# Tuning a minibinder against a bacterial tetraphosphatase

The target is the asymmetrical bis(5'-nucleosyl)-tetraphosphatase from Mycoplasmatota, possibly just one domain of it.

Target sequence: MVMTKEKSCGAVIFRKHQDKYQFVLIQQRYGLHFGFPKGHVEKNESERMTAKREVLEETGLEVVIYDHLKEKTRYYPRQGVIKDVVYFLARAVTNEFKPQEEEIADAQWVDASDVLEKLTYKTDKEIFVSLSKKANINLWGSYASRINCVFTWKNHPHIPILWSRPPKRSCL

The starting design is an 84-residue minibinder: GKSNDEKFSEVINLLQEILKRLQQSPHPVNFLSEFEKVLDEAEKYAKMSEREQRRFLKKAIRELKELRKRLIEDERRAKEAQNQ

Modelled complex:
């Protein structure tokens, strides 16, 4: 049995905005899942070159690739095919999206603490956690704040319960 | 027997401990949905009736202790793989 190999490269793109880390998520037009920009490696193209090109094509963003901050995943998109995807951590140099209309339904800046909930696929979540660890970016602060807010609300039972979750900036 | 306040404190302590373990876990995504489910329910605690609160607290303690057990086992397996 002959297995076909496919390889794509992409980027987990961040910026620091108002003292918060934000990441780029794209929503595919067909299937409507949220993930990171990526695309197939072309002949004579390095992994880094592929990632930078695909980011520009799909999002319109210019980025700086961190060559040493990368992760690889492998999966089987269909029978007889092995696909490797390499994701680099990247810093956005520009901020305005120009999504590729035929393939991309939306592109968004998402606060670091919301990325795990918004990503559709487990493998993308795993990549995000791994790269954020390597970059020392704290993903877990929102969960810590939510636990604290649960404790705070229990101790203040007369505050009107007009919302089920506190705003990200405040429990009260 | 433990009061609801004591059980609630236990739930908070378990959530905090599990979050710390998730931060250090080699495979946190395998456990995240279960953690989020309990946290989502806990955010509604103040709106629950007393009976609903008792039911939630018993269930949450059981589920969080099991989740912690699985996280500890996953840590052990990861250490064994690293030492290979």
């Amino acid at each position: 049995m002959v297995m076909t190999k496919e390889k794509s490269c992409g980027a987990v793109i961040f910026r620091k905005h108002q003292d918060k880390y934000q990441f780029v998520l794209i929503q595919q037009r067909y299937g409507l899942h949220f993930g990171f920009p990526k695309g197939h490696v072309e002949k004579n193209e390095s992994e880094r070159m592929t990632a930078k090109r695909e980011v520009l094509e799909e999002t319109g963003l210019e980025v700086v690739i961190y060559d040493h901050l990368k992760e690889k995943t492998r999966y089987y998109p269909r029978q007889g095919v092995i696909k490797d995807v390499v994701y680099f951590l990247a810093r956005a140099v520009t901020n305005e999206f120009k999504p590729q209309e035929e393939e991309i339904a939306d592109a968004q800046w998402v606060d670091a603490s919301d990325v795990l909930e918004k990503l559709t696929y487990k493998t993308d979540k795993e990549i995000f956690v791994s790269l954020s660890k390597k970059a020392n970016i704290n993903l877990w602060g929102s969960y810590a704040s939510r636990i604290n807010c649960v404790f705070t609300w229990k101790n203040h039972p007369h505050i009107p319960i007009l919302w089920s979750r506190p705003p990200k900036r405040s429990c009260l | 027997g433990k009061s609801n306040d004591e059980k609630f404190s236990e739930v908070i302590n378990l959530l905090q401990e599990i979050l710390k373990r998730l931060q250090q876990s080699p495979h946190p995504v395998n456990f995240l949905s279960e953690f989020e489910k309990v946290l989502d329910e806990a955010e509604k605690y103040a709106k629950m009736s007393e009976r609903e609160q008792r039911r939630f607290l018993k269930k949450a303690i059981r589920e969080l202790k099991e989740l912690r057990k699985r996280l500890i086992e996953d840590e052990r397996r990861a250490k064994e793989a690293q030492n290979q």

The site is a helical surface where the target's W140, Y143, I147, V150 and F151 form a largely nonpolar strip, bordered by charged residues such as E117, R146 and K154. Helices 1 and 2 of the binder lie against it. Throughout, residues numbered above 100 belong to the target and the rest to the binder.

All structures and binding changes here come from computer prediction, with no laboratory measurement. Each design is built from and compared with the baseline, the best design so far.

## Helix 1 and the start of helix 2

The first design combines F8V and P28S. F8 rests against the target's V150, F151 and K154, while P28, at the start of helix 2, touches V129 and W140. The predicted effect is negative, and the model cannot place the binder reliably. Both mutations remove nonpolar surface, but their contributions cannot be separated here.

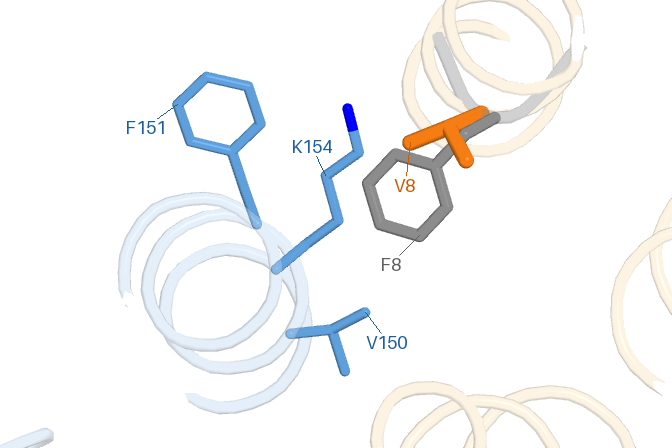
F8V overlaid on the baseline pose near V150, F151 and K154, with the old side chain gray, the new one orange and target residues blue. Throughout, dashed lines are the polar contacts of just the one model drawn; the description keeps to bonds found in a majority of the models.

Q23Y and V29N come next. Q23 on helix 1 meets the target's W140, and V29 on helix 2 lies against K122, K125 and E126. The pair is predicted to be damaging, with no dependable binding position. Tyrosine may crowd W140, or asparagine may suit the carbon stems of those charged side chains less well than valine does.

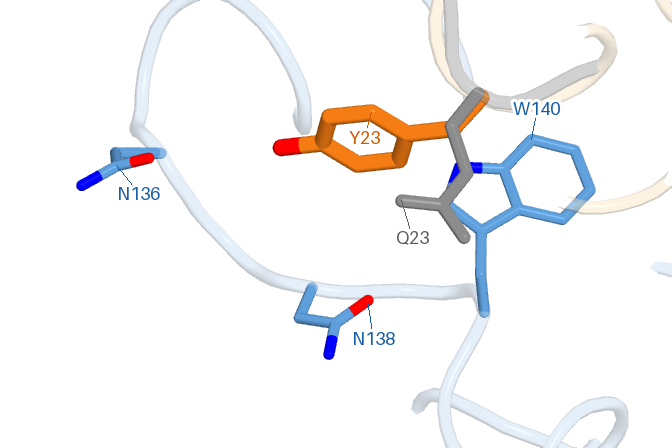
Q23Y overlaid on the baseline pose near target N136, N138 and W140.

L15R changes a leucine in the middle of helix 1 that contacts the target's I147. Here the predicted effect is strongly negative, and the binder's placement becomes uncertain. Arginine probably brings a charge into a nonpolar region, where it would give up water without finding a partner.

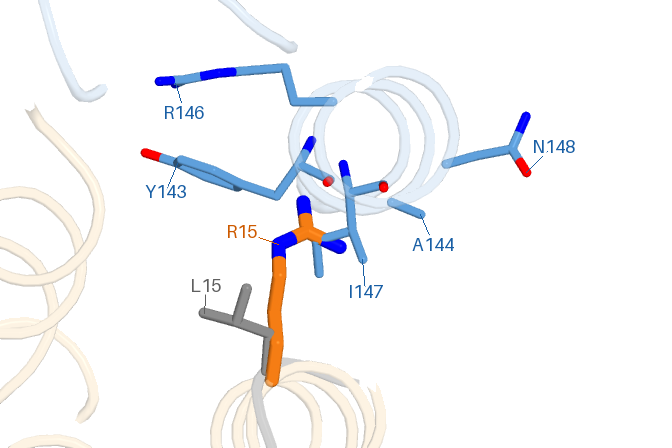
L15R overlaid on the baseline pose near target Y143, A144, R146, I147 and N148.

## Around R146 and W140

On helix 2, D40 forms a salt bridge with the target's R146. The mutation D40N is predicted to be advantageous, and this design becomes the baseline. N40 hydrogen-bonds to R146, while L32 loses its contact with Y143. Trading a salt bridge for a neutral bond may seem a poor exchange, but the target's E117 is also nearby, so removing the negative charge may relieve repulsion.

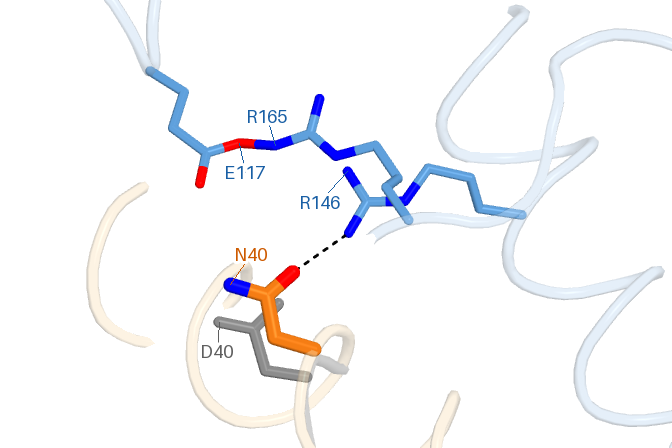
D40N with target E117, R146 and R165.

Q23E replaces the glutamine beside the target's W140 with an acid of almost the same shape. The predicted effect is negative. E23 still touches W140, so the contacts do not explain the decline. A charge may simply be less comfortable than an amide against the tryptophan ring.

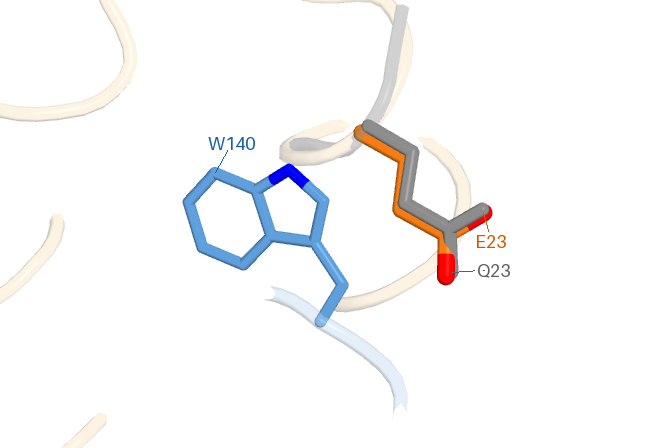
Q23E beside target W140.

The neighboring L22 also leans on the target's W140, and the next design makes L22E. This is predicted to be severely damaging, and no trustworthy complex emerges. Leucine can cover the broad ring with hydrocarbon, whereas a carboxylate prefers water, which likely accounts for the loss.

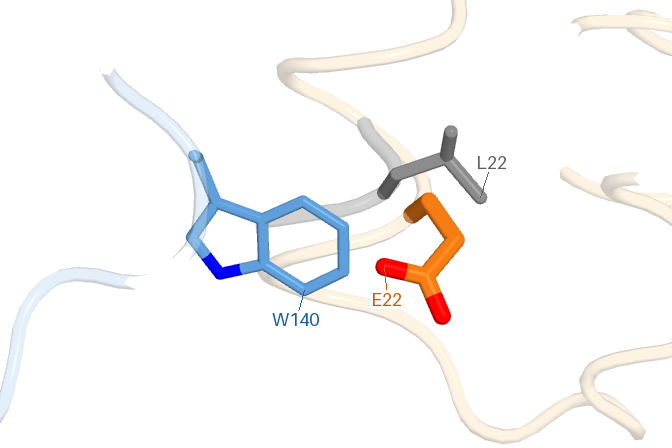
L22E overlaid on the baseline pose beside target W140.

P28S now appears alone, at a proline that touches the target's W140 in the current baseline. Its predicted effect is strongly negative, leaving the binding position unresolved. Proline offers a nonpolar ring and restrains the backbone where helix 2 begins, and serine probably supplies neither service. This mutation could also have contributed to the first design's decline, although the baseline differed.

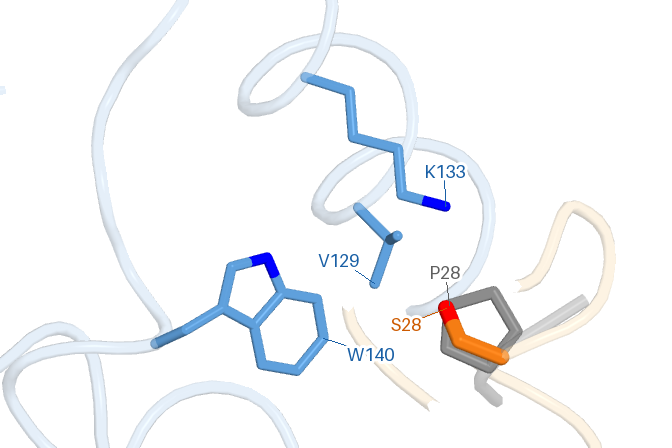
P28S with target V129, K133 and W140.

L19Q and E43Q alter both helices at once. L19 sits among the target's W140, Y143, A144 and I147, while E43 makes a salt bridge with R146 and touches V150 and P166. Together they are predicted to be very damaging, and the model finds no convincing arrangement. A polar amide in the nonpolar center and a lost charge pair are both plausible causes.

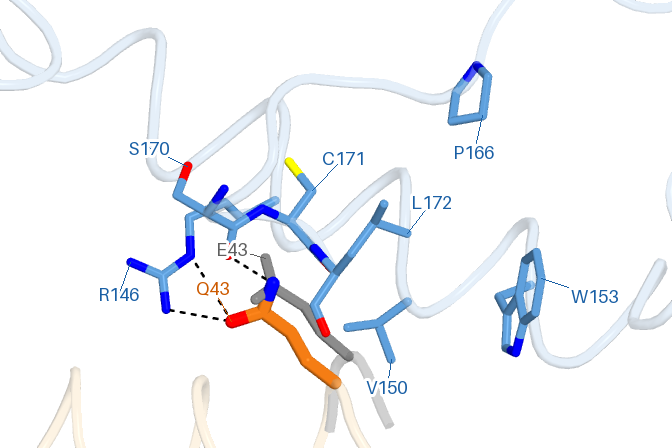
E43Q with target R146, V150, W153 and P166.

The next design pairs L32M with L39V on helix 2. L32 contacts the target's L116, and L39 lies against R146 and I147. The predicted effect is sharply negative, with the binder's position in doubt. Both replacements are nonpolar, which points toward shape: valine is shorter and less suited to helices, while methionine is longer and more flexible. This design alone cannot tell which matters.

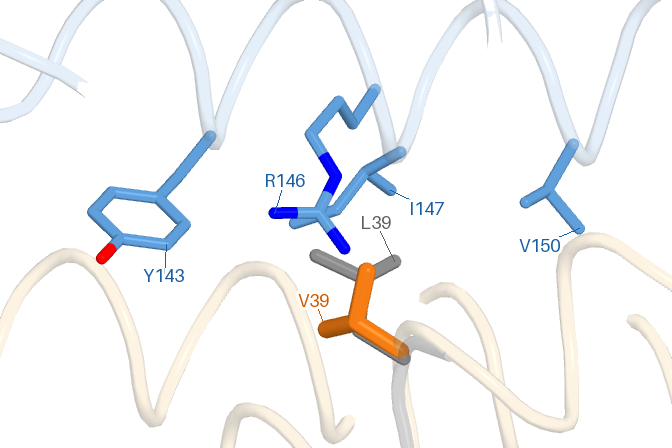
L39V overlaid on the baseline pose near target Y143, R146, I147 and V150.

## The region around K154

F8W enlarges the helix 1 ring that meets the target's V150, F151 and K154. The mutation is predicted to be damaging. W8 keeps V150 and K154 but misses F151, and I12 loses touch with I147 and V150, although L32 regains Y143. The bulkier ring seems to disturb the seating of helix 1.

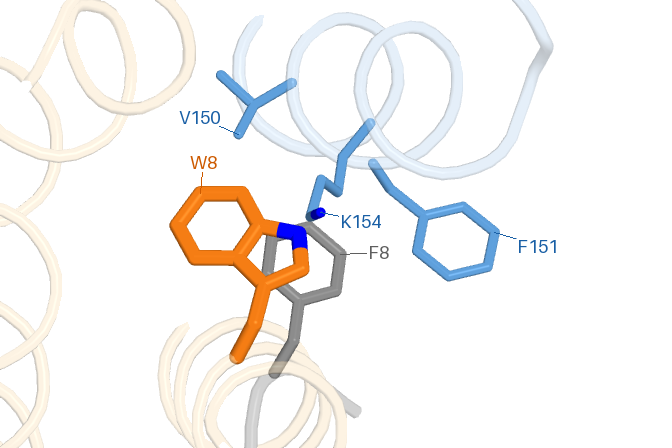
F8W with target V150, F151 and K154.

Across on helix 2, Y45 rests against the target's K154. For Y45E, the predicted effect is negative. E45 does form a salt bridge with K154, and L32 again reaches Y143, but the binder's D5 loses its own bridge to that lysine. The design apparently swaps one charge pair for another while giving up the tyrosine's contact surface.

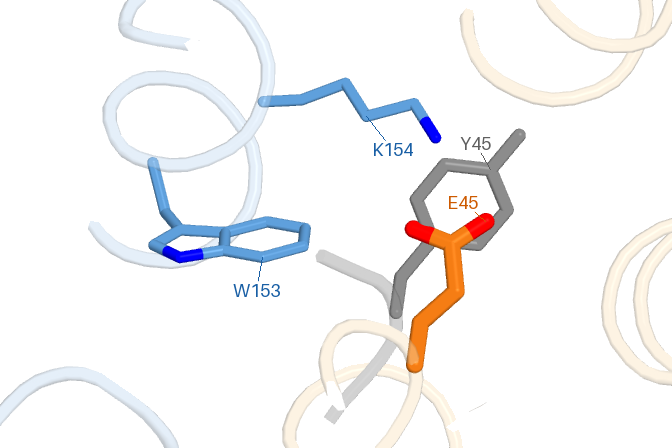
Y45E with target W153 and K154.

L22R and Y45M change the leucine on the target's W140 and the tyrosine on K154. This combination is predicted to be highly damaging, and its placement is unreliable. Neither mutation is isolated, though the outcome resembles that of L22E and would fit a dislike of either charge at position 22.

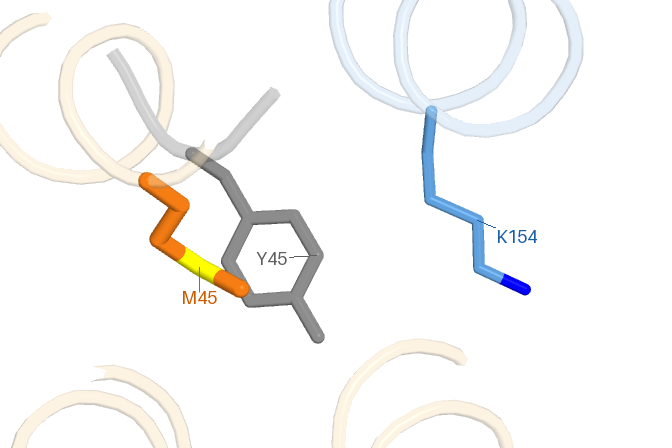
Y45M overlaid on the baseline pose beside target K154.

F8Y adds just a hydroxyl to the ring lying against the target's V150, F151 and K154. The predicted effect is negative. Like tryptophan, tyrosine retains V150 and K154 but loses F151, and added contacts from L32 to Y143 and from F35 to I147 do not compensate. Both replacements add size and a polar group, suggesting that this spot suits a compact, wholly nonpolar ring.

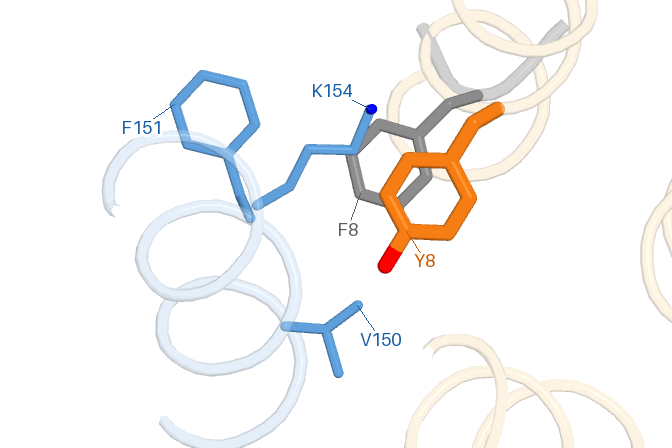
F8Y with target V150, F151 and K154.

## Along helix 2, from L116 to W153

L32M is now made on its own, at a leucine whose target contact is L116. It is predicted to be advantageous and joins D40N in the baseline. M32 keeps L116 and also reaches W140 and Y143, so its longer, flexible chain probably fills the space between them better. By inference, L39V is what hurts the earlier pair, alone or in combination with methionine.

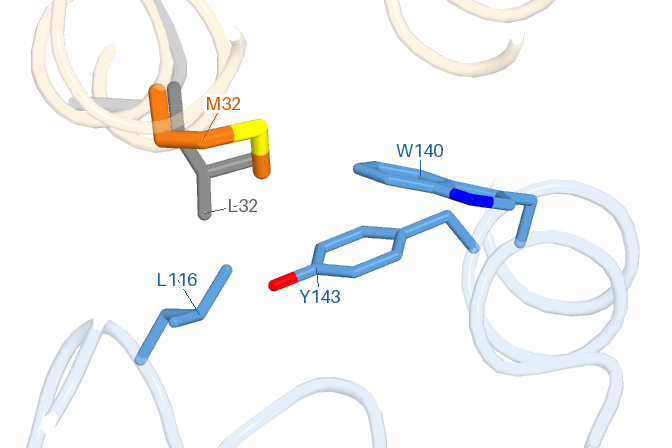
L32M with target L116, W140 and Y143.

The following design combines L22G with the reversion M32L. L22 covers the target's W140, and M32 touches L116, W140 and Y143. The predicted effect is strongly negative, and the model cannot settle on a position. Since the previous baseline forms a well-defined complex with L32, glycine is the likelier main cause. It removes the side chain against W140 and may loosen helix 1.

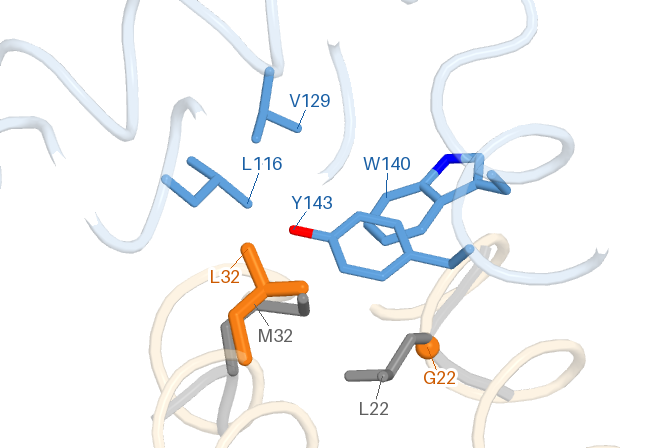
M32L and L22G overlaid on the baseline pose near target L116, V129, W140 and Y143.

E36M and N40K sit one turn apart. E36 touches and hydrogen-bonds to the target's Y143, but also lies against the like-charged E117. In this baseline, N40 hydrogen-bonds to E117 and R146. The predicted effect is positive, and both mutations are carried forward. M36 keeps a nonpolar contact with Y143, while K40 gives up R146 and forms a salt bridge with E117. Replacing repulsion with attraction near E117 is a reasonable explanation and agrees with D40N, but neither mutation can be credited individually.

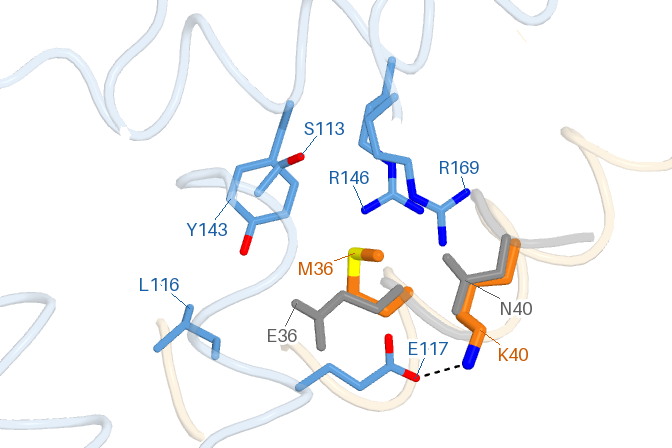
E36M and N40K with target L116, E117, Y143 and R146.

Farther along the helix, the small A46 touches the target's W153. A46I is predicted to be damaging, so the baseline stays. I46 keeps W153 and adds P157, so the contacts alone do not explain the result. A bulky, branched side chain may fit this position or the helix less comfortably than alanine.

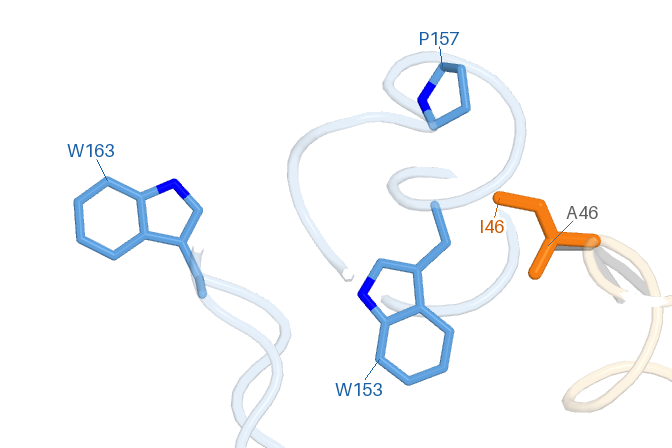
A46I with target W153, P157 and W163.

## What the target wants from a binder

The best design overall carries L32M, E36M and N40K, with position 40 having passed from aspartate through asparagine to lysine. It is predicted to bind far better than the starting design, and its interface is modelled with confidence.

Final sequence: GKSNDEKFSEVINLLQEILKRLQQSPHPVNFMSEFMKVLKEAEKYAKMSEREQRRFLKKAIRELKELRKRLIEDERRAKEAQNQ

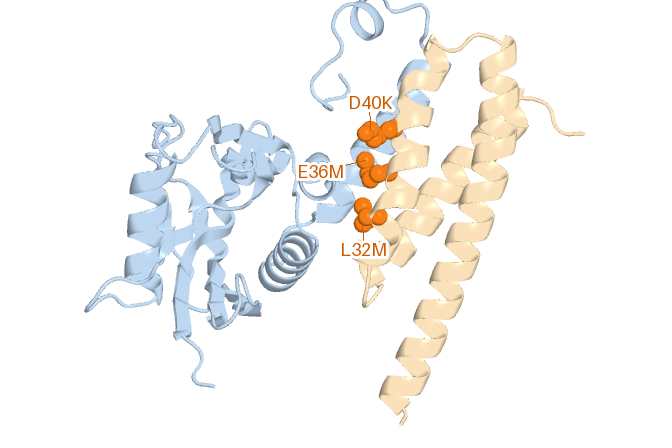
The final complex, with the target pale blue, the binder pale orange and side chains that differ from the start as orange spheres.

The predictions favor a closely fitted nonpolar center. On helix 1, that means phenylalanine at position 8 against the target's F151, leucine at 15 against I147 and leucine at 22 against W140. On helix 2, it means proline at 28, a flexible methionine at 32 reaching L116, W140 and Y143, and probably leucine at 39. L19 also sits in this center, although it is changed only as part of a pair.

At the edges, the predictions favor charges matched to the whole neighborhood. Near the target's E117, the preferred combination is a neutral M36 with a positive K40. The best design retains the salt bridges from E43 to R146 and from D5 to K154, along with Q23, Y45 and the small A46.

The changes to avoid, according to the predictions, are charges against the nonpolar strip, acids near E117, loss of the side chains covering W140, and extra bulk at positions 8 and 46. A new contact is not enough in itself, as the salt bridge from E45 and the longer reach of I46 both come with weaker predicted binding.